# Tuning a minibinder against a sorbose PTS IIB component

The target is the PTS system sorbose subfamily IIB component from Holdemania.

Target sequence: MIRQVSVDDRLLHGQVAFYWTSYYNLDMILVLNDEAANDEFTKMILGLAKPREVRLQIAEVEAGFEIVRRQLESPDNVLIIVGSLFDANQVLEHFRELKTLNLGGLRMRPNGKVLNERTALTSEDIAICRRLLERKITITVRHSPEVAESLLTESVLKQL

Starting binder: MIKLDLSGFTPEEQRRLRRIADLLDDLQEIKSTDPDLFARFEVTPEDLDNAVRALDEYRRRRQ

The two are predicted to dock like this:
């Protein structure tokens, strides 16, 4: 069961990984990121930051689709992490069963619009979010289960 | 905090190396402020020390 698809440009970090693991009783974290999947040093370091009880797998986005397909049919609790809204959109386009997306964190980039303390959206990000909302995908904004969830709506996007 | 001189790296390389450094900084902080939580991560103190040295060595080879 895919418990969440989350966008976080830090991929896997600190206490947040532990809090999500406890919140969903995770069996597996799946990181879909082409850069990380092709860098052995990055993979080693991400492996050090995982909770002991959770399996970590790091794959390229497209190559990872077969893993996602198997996990959709599995009783395992899985968190999917992508590093960008572009990659999130690819996952959600390929798996129409997935109806939610979480924004865990996206650092400021040139010409970005601040959504909150941890998330800024570029014009491209905003366009992707609009397309996802038109598909009736629920977009949540929550960097940790320790904080209240909020929704990213078209009304919020218009104010950016 | 891990200090990296990233001059000479491309913007993409700088972003990647900064992400790694930030992750190691997070683990070092957890180790010092909440050792019981630190013990629940895969990493050991020796692994963390080795990772920090490996990052600095990687940087030096590329300059």
């Amino acid at each position: 069961m895919i418990r969440q698809v989350s966008v976080d440009d830090r991929l896997l970090h600190g206490q947040v990984a532990f809090y999500w693991t406890s919140y969903y009783n995770l069996d597996m974290i799946l990181v879909l990121n082409d850069e990380a999947a092709n860098d052995e040093f990055t993979k080693m370091i991400l492996g050090l930051a995982k909770p002991r009880e959770v399996r970590l797998q790091i794959a390229e986005v497209e190559a990872g689709f077969e893993i996602v397909r198997r996990q959709l049919e599995s009783p395992d609790n899985v968190l999917i992490i992508v590093g960008s809204l572009f990659d999130a959109n690819q996952v959600l386009e390929h798996f129409r069963e997935l109806k939610t997306l979480n924004l865990g964190g996206l650092r400021m980039r040139p010409n970005g619009k601040v959504l909150n303390e941890r998330t800024a959206l570029t014009s491209e990000d905003i366009a992707i979010c609009r397309r996802l909302l038109e598909r009736k995908i629920t977009i949540t904004v929550r960097h940790s289960p320790e904080v209240a969830e909020s929704l990213l709506t078209e009304s919020v996007l218009k104010q950016l | 905090m891990i200090k990296l001189d990233l001059s000479g790296f491309t913007p993409e390389e700088q972003r990647r190396l900064r992400r790694i450094a930030d992750l190691l900084d997070d683990l070092q902080e957890i180790k010092s402020t909440d050792p019981d939580l630190f013990a629940r991560f895969e990493v050991t103190p020796e692994d963390l020390d080795n990772a920090v040295r490996a990052l600095d060595e990687y940087r030096r080879r590329r300059q």

No experiment stands behind these structures or binding verdicts; all are computed predictions.

## The hydrophobic centre

Q: Binder L23 rests on target I45, L46 and A49, and binder I30 on target G14 and Q15. Binder F41 meets target G14, A49 and R52, while binder A51 only grazes the surface. Is L23P/I30W/F41R/A51S a weaker or stronger partner than the start?

A: Much weaker, the prediction suggests, with no reliable pose. Proline may disrupt helix 1 and arginine may bury a charge, though the mutations cannot be judged separately.

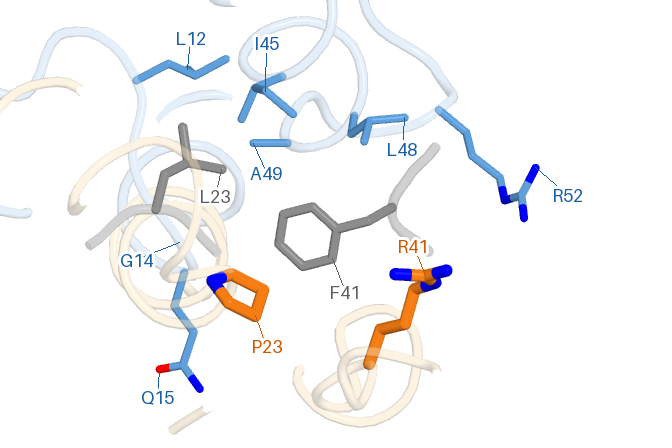
F41R and L23P overlaid on the earlier pose near target G14, I45 and A49, with old side chains gray, new ones orange and target residues blue. Throughout, dashed lines are the polar contacts of just the one model drawn; the text goes by what most predictions agree on, which may be fewer bonds.

Q: Binder I20 and L24 touch target I45, with I20 also reaching the target's own F41. Binder L37 lies on target Q15 and F18, and binder F41 on target G14 and A49. How does I20Y/L24F/L37T/F41D change predicted affinity?

A: It lowers it sharply, leaving no convincing complex. Aspartate is probably costly to strip of water where a phenyl ring sat.

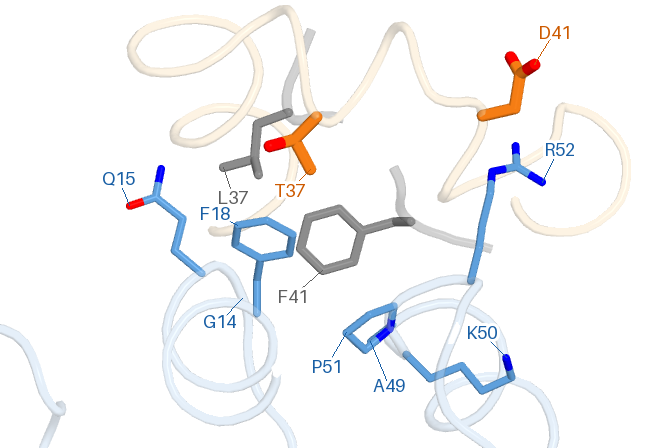
F41D and L37T overlaid on the earlier pose near target G14, Q15, F18 and A49.

Q: Binder L24 contacts target I45, binder L27 target A49, and binder L37 target Q15 and F18. Is L24F/L27F/L37F enhancing, neutral or detrimental?

A: Strongly detrimental in the model, which cannot place the binder reliably. All three positions stay hydrophobic, so the likely trouble is fitting bulky, rigid rings into spaces suited to leucine.

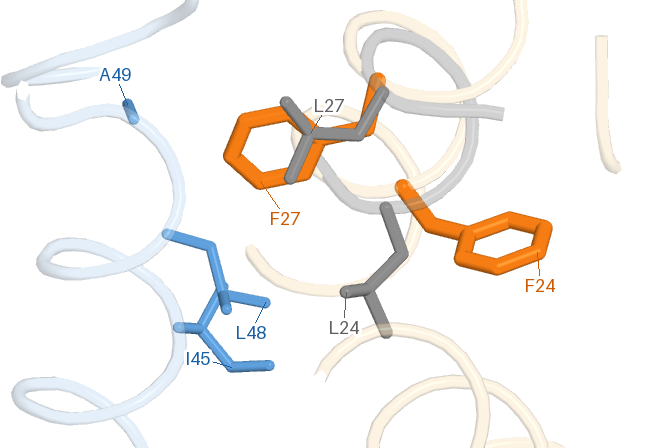
L27F and L24F with target I45, L48 and A49.

## The charged edges and neighbouring packing

Q: Binder E12 sits near the like-charged target E35. Binder D22 and E42 form salt bridges with target R107 and K50, and binder R40 meets target F18 and R52. Which label fits E12L/D22N/R40A/E42R: beneficial, detrimental or neutral?

A: Detrimental, by a wide computed margin, with no dependable pose. Arginine may repel target K50, and alanine offers target F18 little surface.

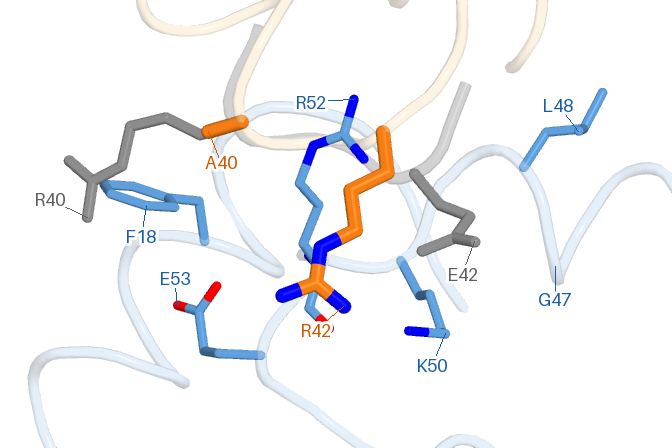
E42R and R40A overlaid on the earlier pose near target F18, K50 and R52.

Q: Binder E12 neighbours target E35, binder D22 pairs with target R107, and binder F41 covers target G14 and A49. Would one anticipate E12N/D22W/F41D binding less well than the running best?

A: Yes, far weaker binding is predicted, and no clear pose emerges. A charge replacing the binder's F41 ring is again a plausible cause.

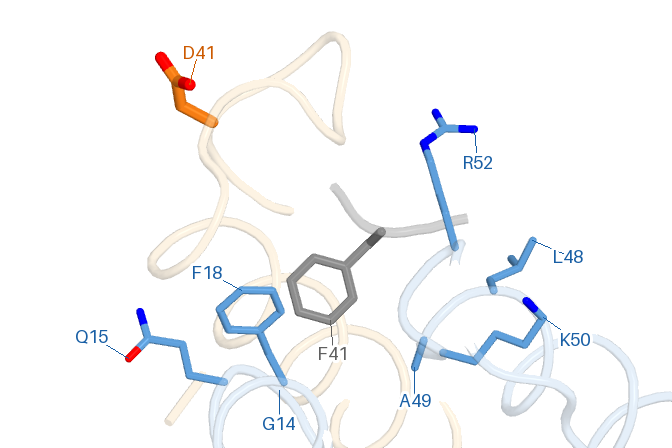
F41D overlaid on the earlier pose near target G14, F18 and A49.

Q: Binder L23 touches target I45, L46 and A49, binder I30 target G14 and Q15, and binder L55 target F41. In short, what is the expected effect of L23A/I30L/L55F?

A: It is expected to diminish binding greatly, and the pose is unresolved. Alanine may leave a hollow over the target's hydrophobic helix.

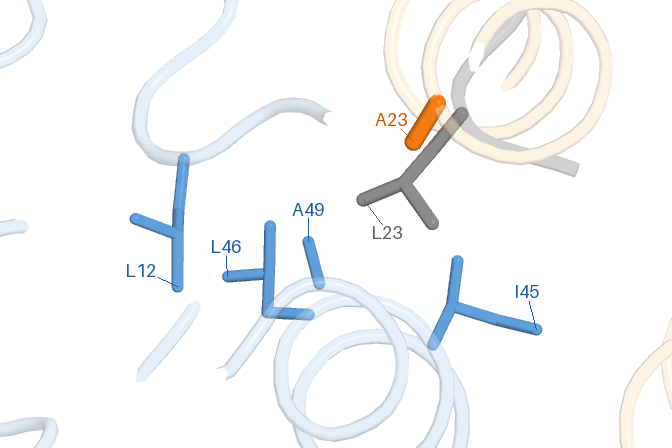
L23A with target L12, I45, L46 and A49.

Q: Binder R15 and R19 form salt bridges with target E35, while binder E42 and V43 make backbone hydrogen bonds with target K50 and L48. Is R15D/R19K/E42W/V43W a weaker or stronger partner?

A: Much weaker by prediction, with no trustworthy placement. Aspartate probably repels target E35, and adjacent tryptophans may distort the binder's loop.

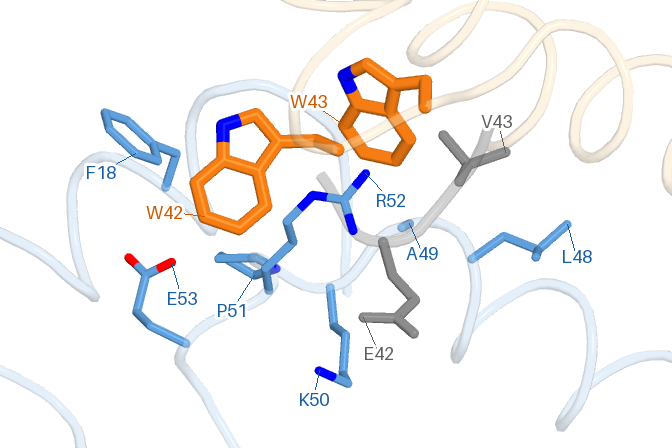
E42W and V43W overlaid on the earlier pose near target L48, K50 and R52.

Q: Besides pairing with target E35, binder R19 bonds to the target's D9 backbone and lies across its R10 and L11. Binder F41 covers target G14 and A49. How does R19V/F41M change predicted affinity?

A: It lowers it. Valine only brushes the target, and binder R16 stops leaning on target E35. Methionine keeps the ring's contacts and adds target F18. Looser packing at binder position 19 or the missing flat ring could be responsible.

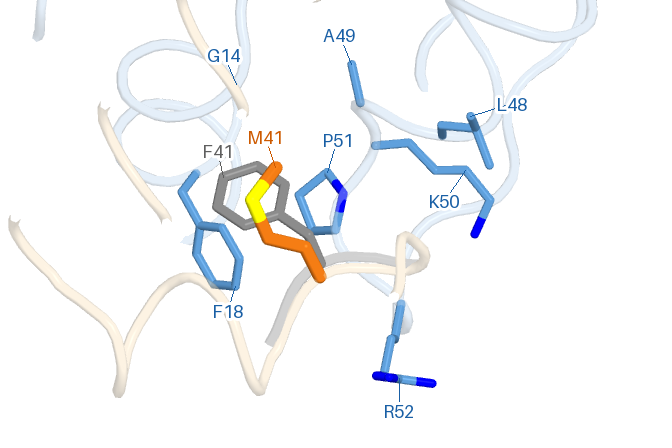
F41M with target G14, F18, A49 and R52.

Q: Binder R19 reaches target D9, R10, L11 and E35. Binder A39 and R40 bond through their backbones to target R52, and R40 also touches target F18. Is R19E/A39M/R40K enhancing, neutral or detrimental?

A: Severely detrimental as modelled, without a credible pose. Glutamate near target D9 and E35 likely turns attraction into repulsion.

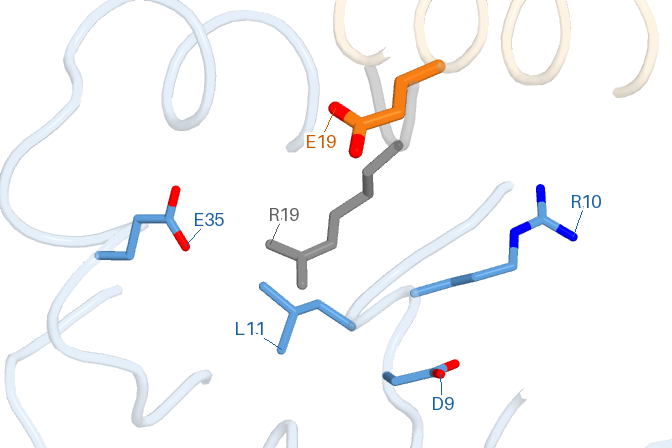
R19E with target D9, R10, L11 and E35.

## Around the target's F41–A49 helix

Q: The start is still the running best, with binder L23 on target I45, L46 and A49, and binder L55 on target F41. Is L23I/L55F beneficial, detrimental or neutral?

A: Highly beneficial, by prediction, and it becomes the running best. Isoleucine rests on target I45 and phenylalanine on target F41. Binder R16, D22 and D26 gain interactions with target E35, R10 and H13, respectively. Ring-to-ring packing and a subtly reseated helix 1 may both help, but neither mutation is tested alone.

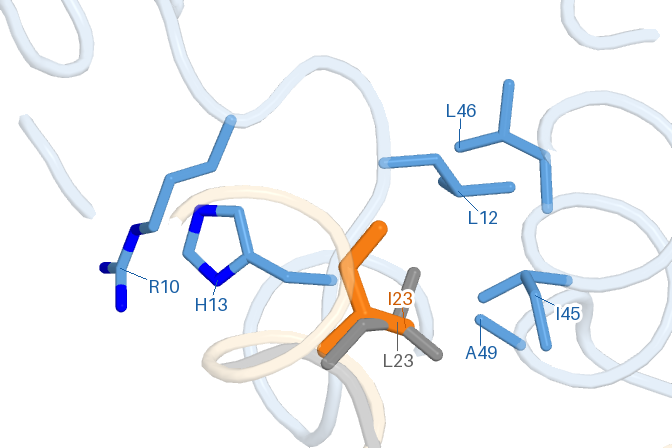
L23I with target R10, H13, I45, L46 and A49.

Q: Binder I30 touches target G14 and Q15, and binder E42 pairs with target K50. Binder Y58 hydrogen-bonds to target D39 and leans on target F41. Would one anticipate I30R/E42Y/Y58D binding less well than the running best?

A: Yes, much weaker binding is expected, with no settled pose. Aspartate gives up aromatic packing and may repel target D39, while arginine brings charge to a nonpolar contact.

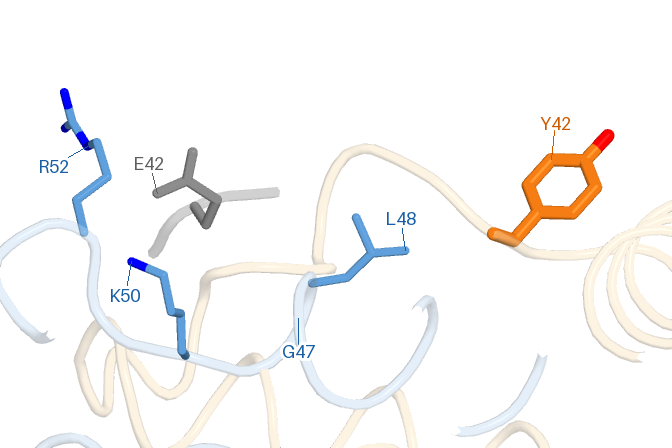
E42Y overlaid on the earlier pose near target G47, L48, K50 and R52.

## The target's D9–G14 loop

Q: Binder R19 engages target D9, R10, L11 and E35, and binder L27 sits on target L48 and A49. Briefly, what should R19Q/L27I do to binding?

A: It is expected to diminish it greatly. Isoleucine keeps both contacts, but glutamine retains only the bond to the target's D9 backbone. Binder D22, D26 and Y58 also lose contacts, so lost packing on target R10 and L11 may loosen the wider interface.

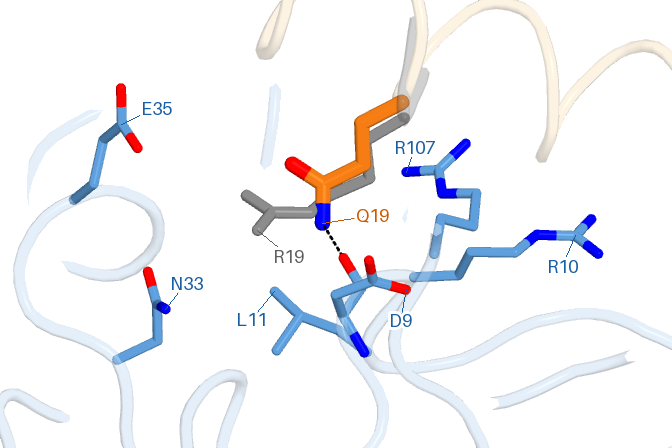
R19Q with target D9, R10, L11 and E35.

Q: Binder R19 has those same partners, while binder D47 hardly reaches target L48. Is R19K/D47K a weaker or stronger partner?

A: Weaker, the model suggests. Binder K47 now rests on target L48, but binder K19 keeps only the bond to target D9, and binder R16 and D26 lose polar links. Positive charge alone apparently cannot replace arginine's packing.

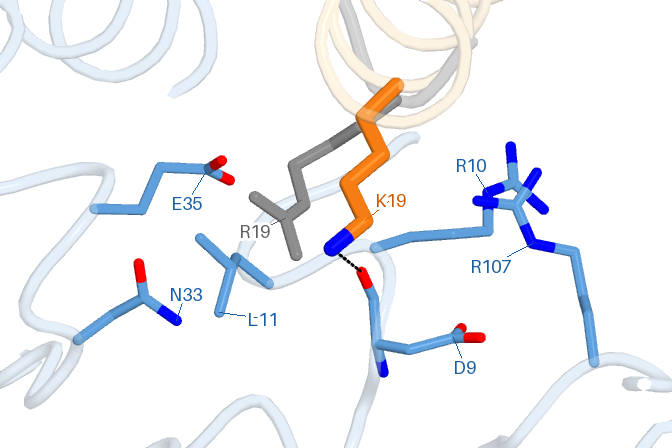
R19K with target D9, R10, L11 and E35.

Q: Binder D22 touches target R10 and pairs with target R107, binder D26 bonds to target H13, and binder E42 pairs with target K50. Binder Q28 has no lasting contact. How does D22S/D26S/Q28M/E42N change predicted affinity?

A: It raises it, giving a new running best. Binder S22 hydrogen-bonds to target R10, and binder S26 to the target's G14 backbone. Asparagine preserves the backbone bond with target K50, and methionine stays unengaged. Small, neutral polar groups may cost less to dehydrate, offsetting the lost salt bridges.

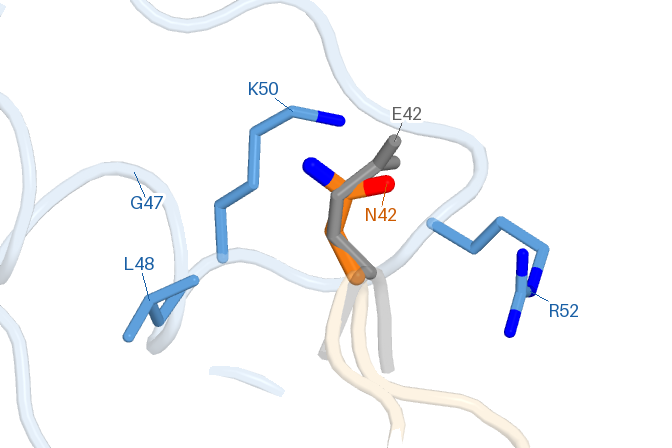
E42N with target G47, L48, K50 and R52.

## The flanks at target F18 and E35

Q: Binder R16 pairs with target E35, binder S26 bonds to target G14, and binder R40 meets target F18 and R52. Is R16K/S26E/R40Q enhancing, neutral or detrimental?

A: Detrimental, as computed. Lysine switches to target D39, glutamine keeps arginine's contacts, and glutamate engages target R10, H13, G14 and Q15. These richer contacts do not explain the decline, though burying glutamate may carry a cost.

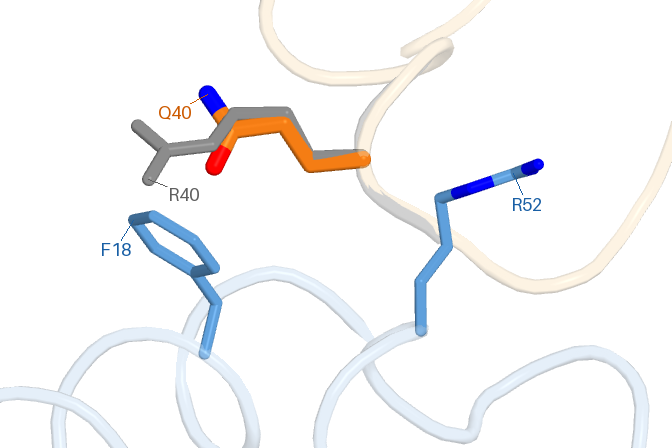
R40Q with target F18 and R52.

Q: Binder L37 lies on target Q15 and F18, binder R40 meets target F18 and R52, and binder A54 touches target F41. Which label fits L37N/R40I/A54L: beneficial, detrimental or neutral?

A: Detrimental, with a large predicted drop. Binder I40 and L54 keep their predecessors' contacts, but asparagine loses target Q15, and contacts shift along the binder's loop. A polar amide is probably a poor cover for target F18.

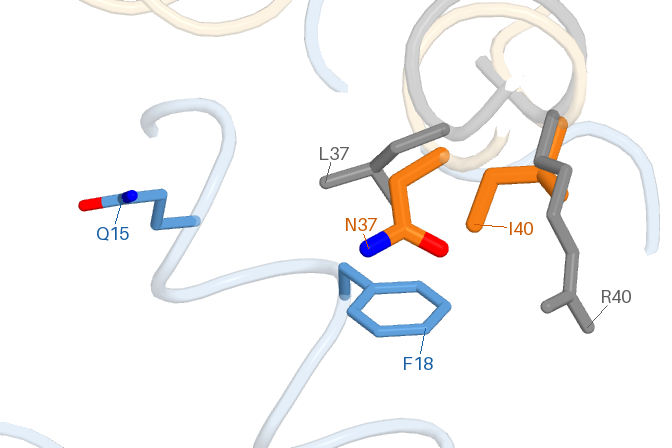
R40I and L37N with target Q15 and F18.

Q: Binder S22 bonds to target R10, binder I23 rests on target I45, and binder R40 and F41 both meet target F18 and R52. Would one anticipate S22D/I23A/R40K/F41M binding less well than the running best?

A: Yes, far weaker binding is predicted. Aspartate regains target R107 and lysine keeps arginine's contacts, but alanine scarcely reaches target I45 and methionine trades target F18 for K50. Thinner central packing is the likely cause.

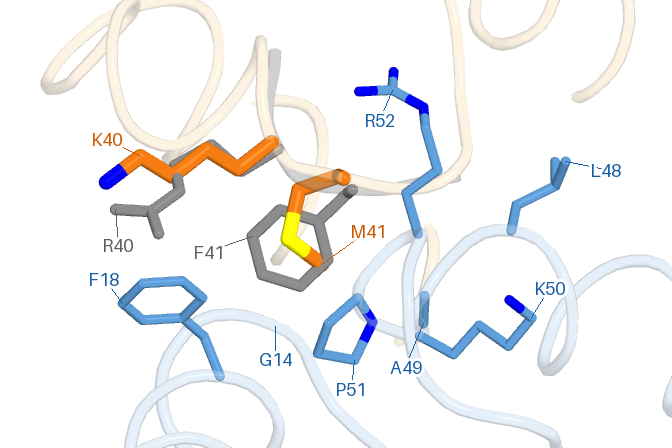
F41M and R40K with target G14, F18, K50 and R52.

## Around target D39

Q: Binder R16 and R19 both pair with target E35, R19 also engaging target D9, R10 and L11. Binder R40 meets target F18 and R52. In short, what is the expected effect of R16L/R19V/R40H?

A: It is expected to enhance binding, and becomes the running best. Leucine spreads over target E35, D39 and T42, and histidine keeps arginine's contacts. Valine sits against target R10 and L11, as it does not in R19V/F41M. Close nonpolar packing may compensate for the salt bridges, with valine's fit depending on its surroundings.

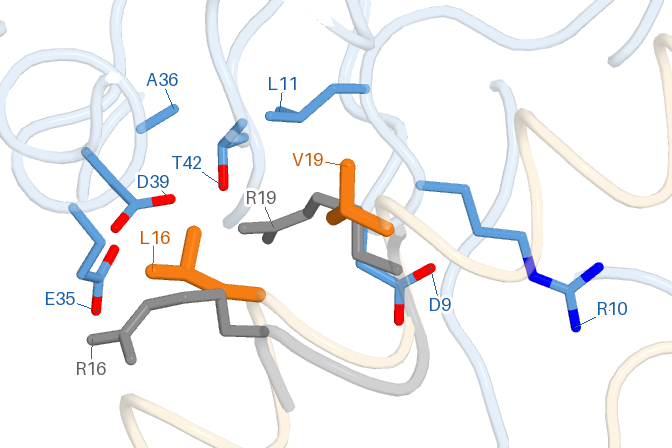
R19V and R16L with target R10, L11, E35, D39 and T42.

Q: Binder L24 touches target I45, binder V43 target L48, and binder Y58 target D39 and F41. Is L24V/V43Q/Y58D a weaker or stronger partner?

A: Much weaker by prediction, with no reliable pose. Every mutation reduces hydrophobic character, and aspartate may again repel target D39.

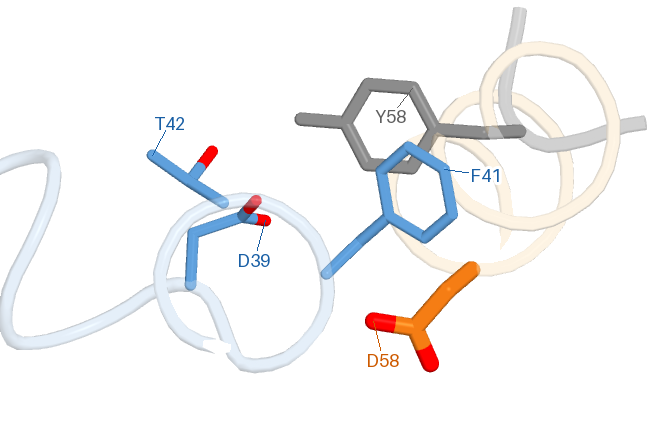
Y58D overlaid on the earlier pose near target D39, F41 and T42.

## The whole interface

The overall best carries R16L/R19V/D22S/L23I/D26S/Q28M/R40H/E42N/L55F. Its modelled interface is confident, and it is predicted to bind far better than the start.

Final binder: MIKLDLSGFTPEEQRLLRVIASILDSLMEIKSTDPDLFAHFNVTPEDLDNAVRAFDEYRRRRQ

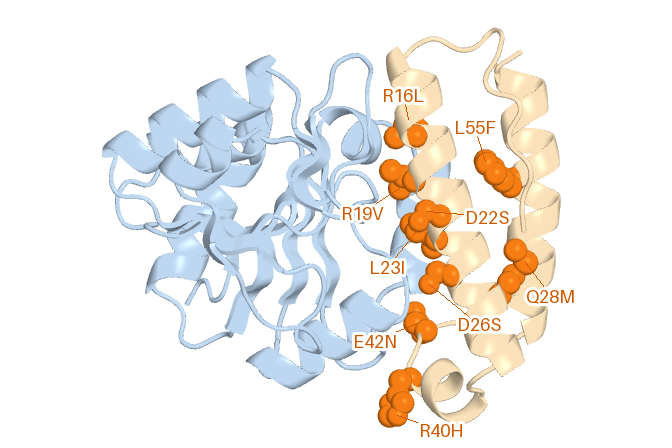
The final complex, with the target pale blue, the binder pale orange and side chains that differ from the start as orange spheres.

The predictions favor a closely fitted hydrophobic face against the target's F41–A49 helix: aliphatic side chains at binder positions 20, 23, 24, 27 and 43, and aromatic rings at 55 and 58 against target F41. Binder I30, L37 and F41 cover the patch formed by target G14, Q15 and F18, while the binder's backbone at 39–42 bonds to target K50 and R52.

At the edges, they favor fit over added salt bridges: leucine at binder position 16, a side chain at 19 that lies against target R10 and L11, and small neutral polar residues at 22, 26 and 42. Binder R15 and R62 still pair with target E35 and D39.

They disfavor proline or alanine at binder position 23, replacing binder F41, crowding the leucine sites with rings, and adding acids near target E35 or D39. Because every variant combines mutations, each single-position preference remains an inference.